Side-chain preferences of a minibinder against a cysteine-rich VLP protein

The target was the cysteine-rich VLP protein from Desulfovibrionaceae, or possibly one domain of it: MSERKRNPQQSIRAHCLWCMGGSSQLVRECLDENCSLFQLRGPNSDEAERVCIRAIRRYCLACTVGDRQAIRACPEKECVLRPYRFGVHPRTIKRRKKRQIEKSHLMLPGM

The starting binder was a helical miniprotein of 82 residues: SPRAEREIENLTVKYKNLIDKTIADKSLSKREKIREFIDIKMSMIDEMKSVIKAAGPEMKLIFMFAEAMRMFPRAIKEVLNQ

A model of the two together, with the target as the first chain:
Amino acid sequence: MSERKRNPQQSIRAHCLWCMGGSSQLVRECLDENCSLFQLRGPNSDEAERVCIRAIRRYCLACTVGDRQAIRACPEKECVLRPYRFGVHPRTIKRRKKRQIEKSHLMLPGM
Amino acid sequence: SPRAEREIENLTVKYKNLIDKTIADKSLSKREKIREFIDIKMSMIDEMKSVIKAAGPEMKLIFMFAEAMRMFPRAIKEVLNQ
């Protein structure tokens, strides 16, 4: 296995292309200024990774009408934004989950 | 909520009809059709979010909303293929 994941900016670009039927011209001419990805849609965007990840979370919050549980259990498995839906890098999510599991193993079940 | 599900379904039909009417409108250029899709999308988002907020978020309603949102990339692709 060697599936290379898109970085956050690449994911935003891929999403915006999908949104505009595959047309990079329509992405450039996008009129949806209220979209959290609007300022980041361009191929020459050089914004910090953290800025892109935060914008993806805002988009996912809008998509789920603010329901954080729905973000966690997002039904759109093919969505290119999905890996960044929590507003942090996926490796941070894995590290937090690992620490939480280790903490639960120090406590008796059902307490 | 069955009531909220019916509301989202009715809104989906309403906005699908608006999209189809726009696709078929011979007085509009491709770019004008795509501009109209953005306005239609904003209206649909506002109405569906109002329904979901009033009913309380349910996974089914959010899924139906996400499915309805797929109409717009499809419509754009259809217009581009005209």

The site spanned two stretches of the target, W18 to D32 and A62 to E76, each mixing helix and loop. It offered nonpolar side chains such as L26, L31, V65 and P75 among the acidic E29, D32, D67 and E76, and the binder met it with helices 2 and 3. All structures and outcomes described here were computed from models of the interface rather than measured. Each design made one swap in the template, meaning the best binder up to that point, and was compared with it.

I62Y replaced a helix 3 isoleucine that rested against target T64, D67 and A70. In terms of predicted binding, it made the binder inferior to the template. The tyrosine could not be placed with confidence, so poor accommodation of its larger ring was only a possible explanation.

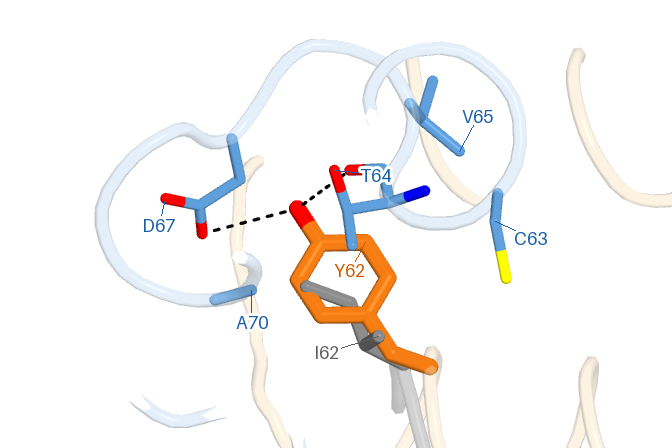
I62Y near target C63, T64, V65, D67 and A70, with the old side chain gray, the new one orange and target residues blue. The close-ups each come from a single predicted structure, whose polar contacts are dashed; the text follows the consensus of the predictions, so the two can differ.

K49V changed a helix 2 lysine that lay against target V65 and hydrogen-bonded to the backbone of target A62. With this swap, the binder was predicted to bind far more readily, and it became the template. Valine gave up the hydrogen bond but kept the V65 contact, suggesting that this nonpolar spot preferred an uncharged partner.

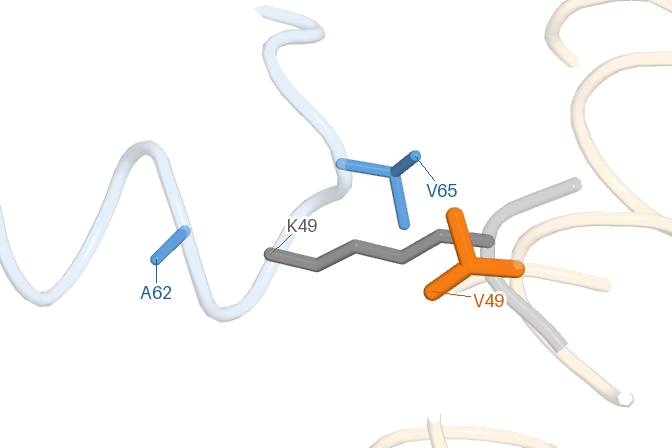
K49V beside target A62 and V65.

K77V altered a helix 3 lysine that only grazed target G21. Computed binding was essentially unaltered, and the swap was not kept. Valine sat more fully against G21, but a glycine probably offered too little surface to matter.

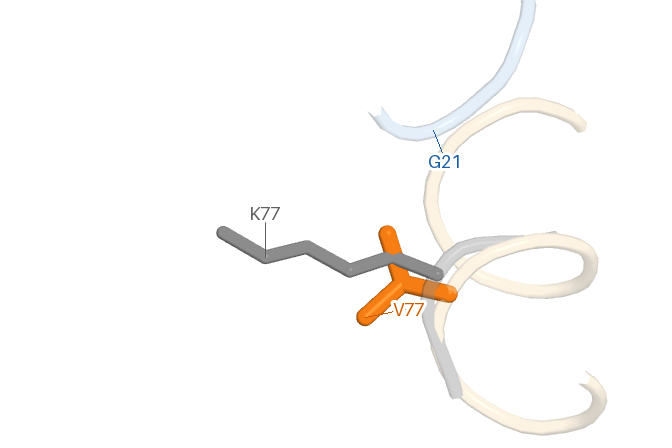
K77V beside target G21.

F63Y added a hydroxyl to a helix 3 ring that covered target A70, A73, C74 and P75. For binding the target, the design was predicted to be inferior to the template. Tyrosine retained P75 and hydrogen-bonded to the A73 backbone, which apparently did not repay the loss of broader packing.

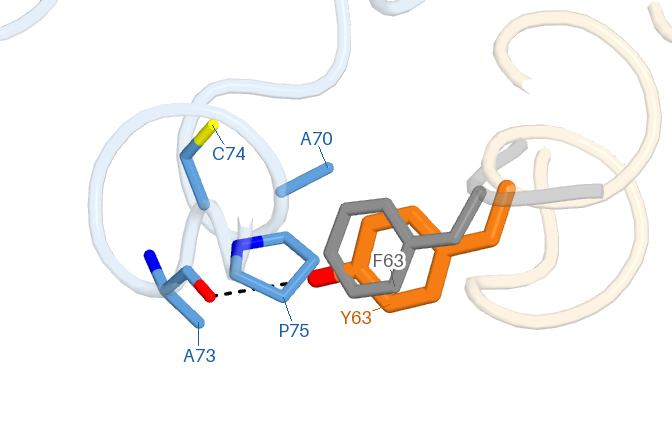
F63Y among target A70, A73, C74 and P75.

K41M replaced a helix 2 lysine that had paired with target D32 in the starting model but merely brushed target C19 in the template. The resulting binder was expected to bind far less readily. The model gave no reliable placement for the methionine, and the lysine's sparse contacts did not explain so large a loss.

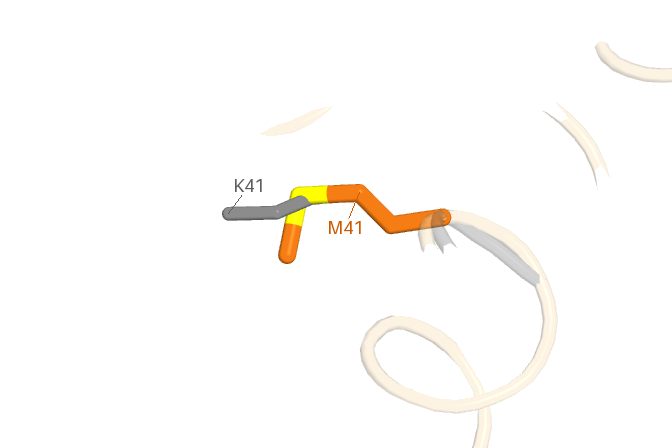
K41M with the old binder laid onto the new pose, and no target residue near enough to be drawn.

L80K put a charge near the end of helix 3, where leucine leaned on target L26. The calculation gave much weaker binding. Lysine left L26 for target S23 and a hydrogen bond to the backbone of target G21. A long, charged side chain may have been poorly suited to the surface around L26.

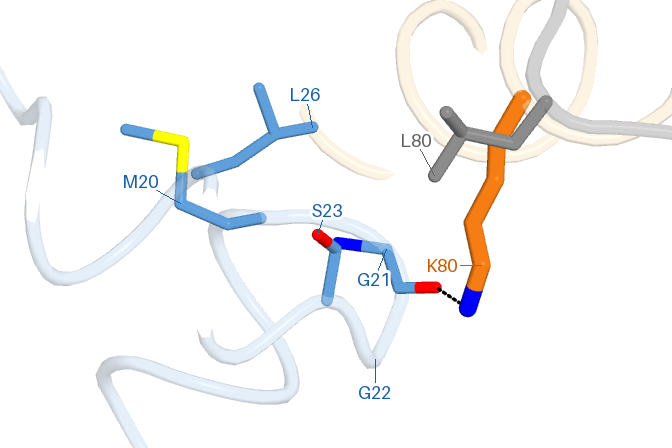
L80K near target M20, G21, G22, S23 and L26.

A66M lengthened a helix 3 alanine that scarcely reached target C63. In modelled binding, this design was superior to the template and took its place. Methionine settled against C63, its flexible, nonpolar chain probably filling space that the methyl group had left empty.

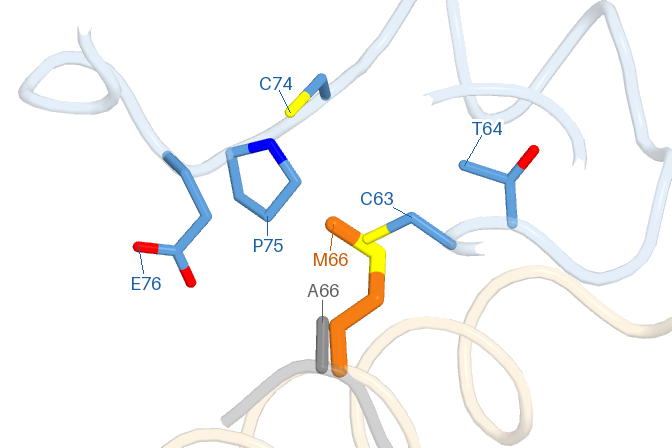
A66M near target C63, T64, C74, P75 and E76.

P73H exchanged a helix 3 proline seated against target W18 and C19. Carrying histidine, the binder was predicted to engage the target far less readily. The new residue touched W18 and hydrogen-bonded to its backbone but lost C19, suggesting a poorer fit than that of the compact proline ring.

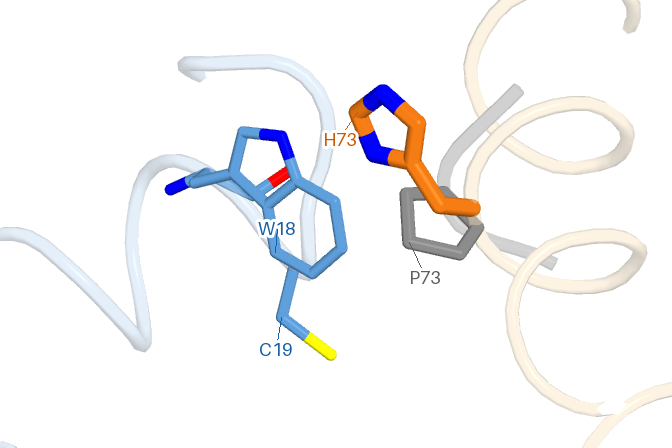
P73H beside target W18 and C19.

F63L shrank the phenylalanine that, in this template, contacted target A70, A73 and P75. Computed binding was weaker. Leucine held only P75. Elsewhere, binder M59 lost target Q69 and A73, binder P57 gained target D67, and binder E67 no longer lay close to target E76. Taken with F63Y, this suggested that the patch needed a broad, wholly nonpolar ring.

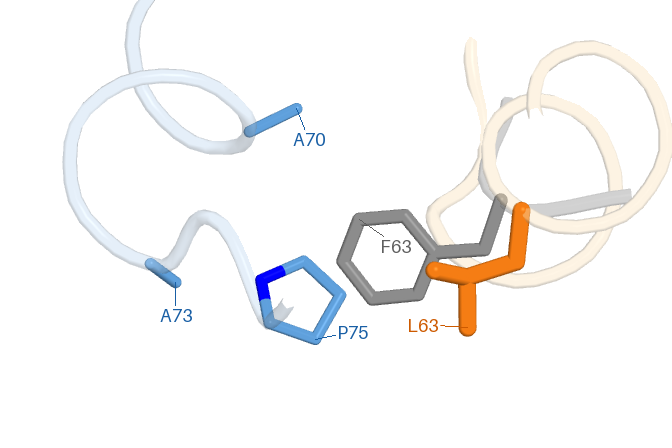
F63L among target A70, A73 and P75.

P73W placed the largest side chain where proline met target W18 and C19. As a partner for the target, the design was predicted to be far inferior to the template. Tryptophan kept both contacts and added a hydrogen bond to the W18 backbone, so contacts alone did not explain the result. Both replacements may have been too bulky, or may have removed a backbone shape that proline imposed.

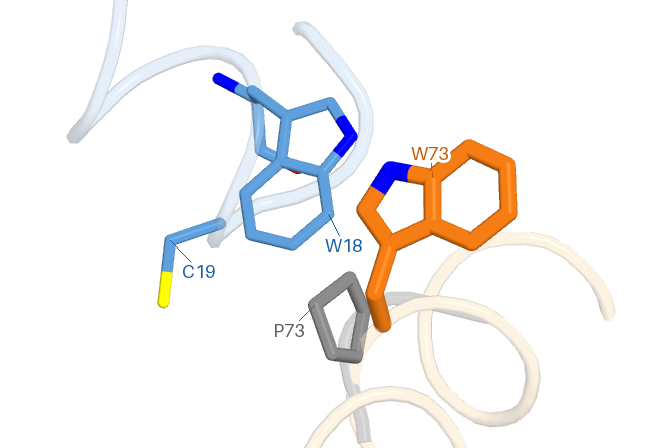
P73W beside target W18 and C19.

I38H changed a helix 2 isoleucine that had no consistent contact with the target. So modified, the binder was expected to bind more readily, and the swap was carried forward. Histidine reached target L31 and D32, and its polar ring plausibly suited a loop where a nonpolar residue adjoined an acidic one.

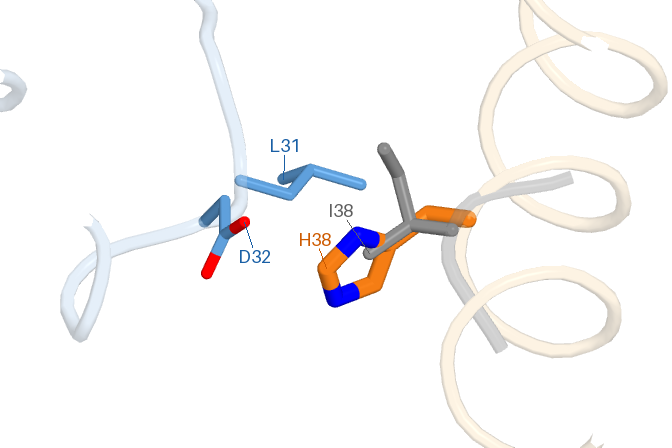
I38H beside target L31 and D32.

H38N exchanged that histidine, lying against target L31 and D32, for a smaller polar residue. The calculation showed little change in binding, and histidine stayed. Asparagine touched only L31, implying that packing against D32 was dispensable.

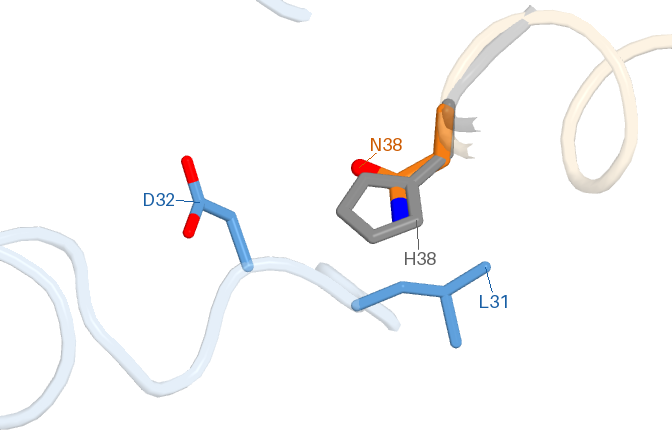
H38N beside target L31 and D32.

E67K reversed the charge of a helix 3 glutamate close to the likewise negative target E76. In predicted binding, the design was on par with the template, which was retained. Lysine formed no lasting contact with the target. The repulsion it removed was probably weak, perhaps because solvent screened it.

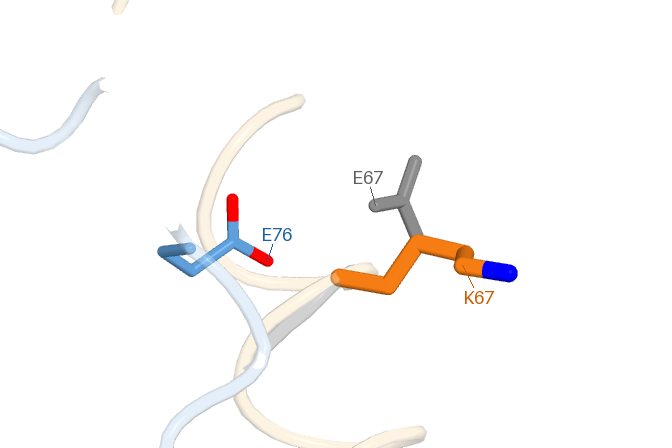
E67K near target E76.

R31K replaced a helix 2 arginine that formed a salt bridge with target E29. With lysine there, the binder was expected to bind much as before, and the swap was not adopted. The bridge survived, suggesting that either positive side chain could serve.

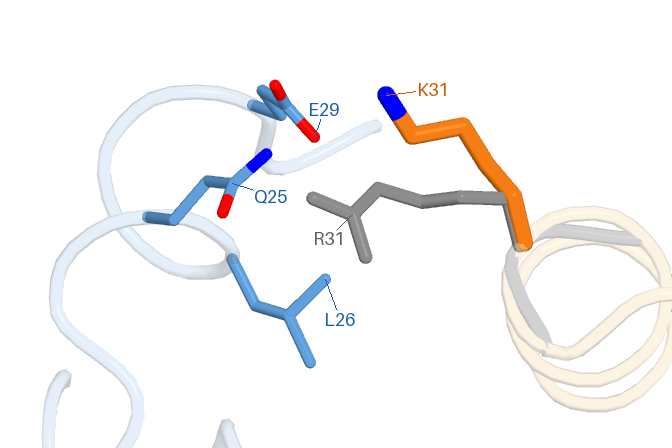
R31K near target Q25, L26 and E29.

L80S shortened the leucine that rested on target L26. Computed binding stayed about the same, and leucine remained. Serine only skimmed L26, so that packing appeared to contribute little. The earlier penalty for L80K therefore more likely arose from lysine's charge or length than from the absence of leucine.

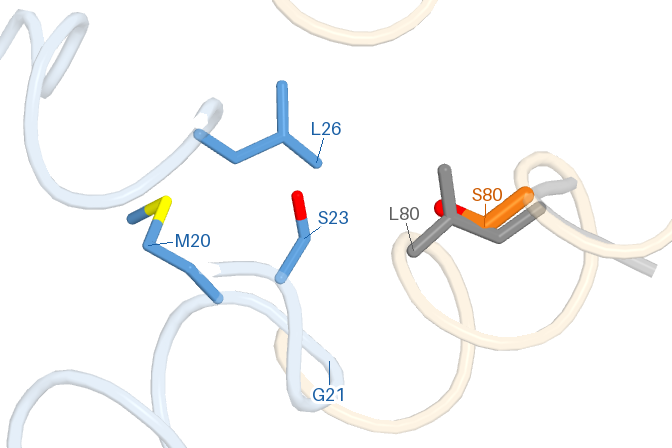
L80S near target M20, G21, S23 and L26.

H38Y enlarged the ring that met target L31 and D32. In terms of modelled binding, it left the binder level with the template and was not kept. Tyrosine preserved both contacts and added a hydrogen bond to the L31 backbone. Histidine, asparagine and tyrosine all bore a polar group and reached L31, which may have been what counted.

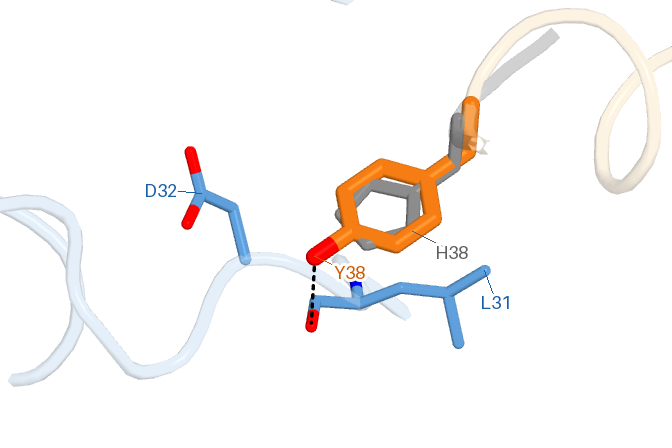
H38Y beside target L31 and D32.

R70W replaced a helix 3 arginine that lay against target W18 and formed a salt bridge with target E76. Bearing tryptophan, the binder was predicted to bind about as readily, so arginine stayed. The indole contacted both residues, and binder E67 was no longer near E76. Added packing may have offset the lost charge pair.

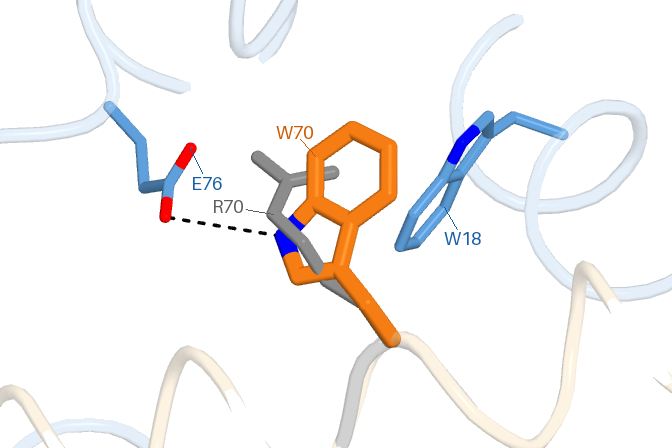
R70W near target W18 and E76.

V49Y introduced an aromatic ring where valine touched target V65. The computed result was essentially unchanged binding, and valine was retained. Tyrosine kept V65 and restored the hydrogen bond to the target A62 backbone that lysine had once made. Since small and large side chains both served, the gain from K49V probably owed more to replacing a charge with nonpolar surface than to size.

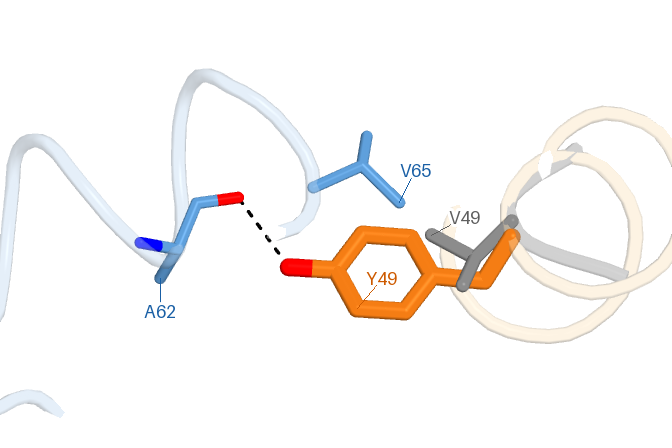
V49Y beside target A62 and V65.

E67Q neutralized the glutamate near target E76 while preserving its shape. Its predicted binding was comparable to that of the template, which stood. Glutamine made only glancing contact with E76. Negative, positive and neutral residues had thus fared alike, suggesting that charge mattered little here.

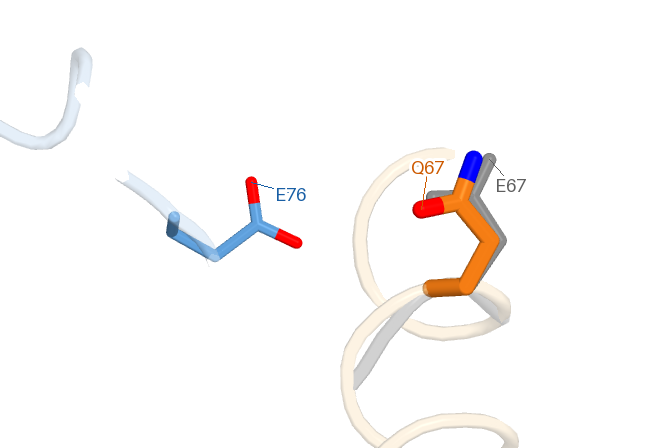
E67Q near target E76.

The best design overall was I38H/K49V/A66M, which had a confidently modelled interface and was predicted to bind far better than the start: SPRAEREIENLTVKYKNLIDKTIADKSLSKREKIREFHDIKMSMIDEMVSVIKAAGPEMKLIFMFMEAMRMFPRAIKEVLNQ

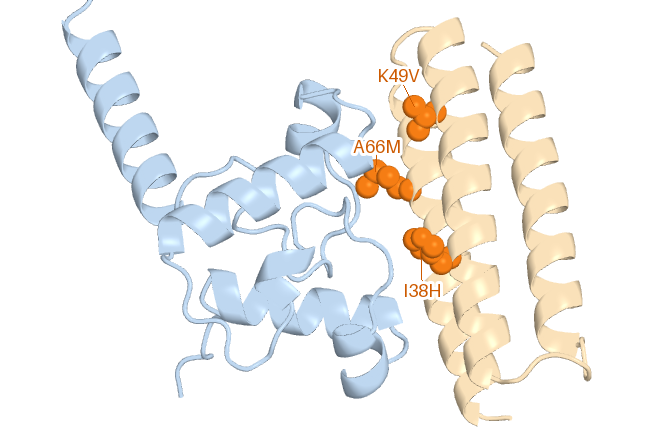
The whole complex, with the target pale blue, the binder pale orange and the side chains of I38H/K49V/A66M as orange spheres.

The predictions favored a binder that covered the target from C63 to P75 with well-fitted, largely nonpolar side chains. On helix 3, this meant isoleucine at 62 against target T64, D67 and A70, phenylalanine at 63 over target A70, A73 and P75, and methionine at 66 reaching target C63. Farther along, proline was preferred at 73, against target W18 and C19. On helix 2, the models favored valine or tyrosine at 49 beside target V65, and histidine, asparagine or tyrosine at 38 beside target L31. Lysine at 41 was also worth keeping, although its role remained unexplained.

The predictions disfavored lysine at binder positions 49 and 80, methionine at 41, tyrosine at 62, tyrosine or leucine at 63, and aromatic rings at 73. Binder positions 31, 67, 70 and 77 tolerated the swaps tried. No design that added a hydrogen bond to the target backbone improved on its template, so side-chain fit appeared to be the better guide on this surface.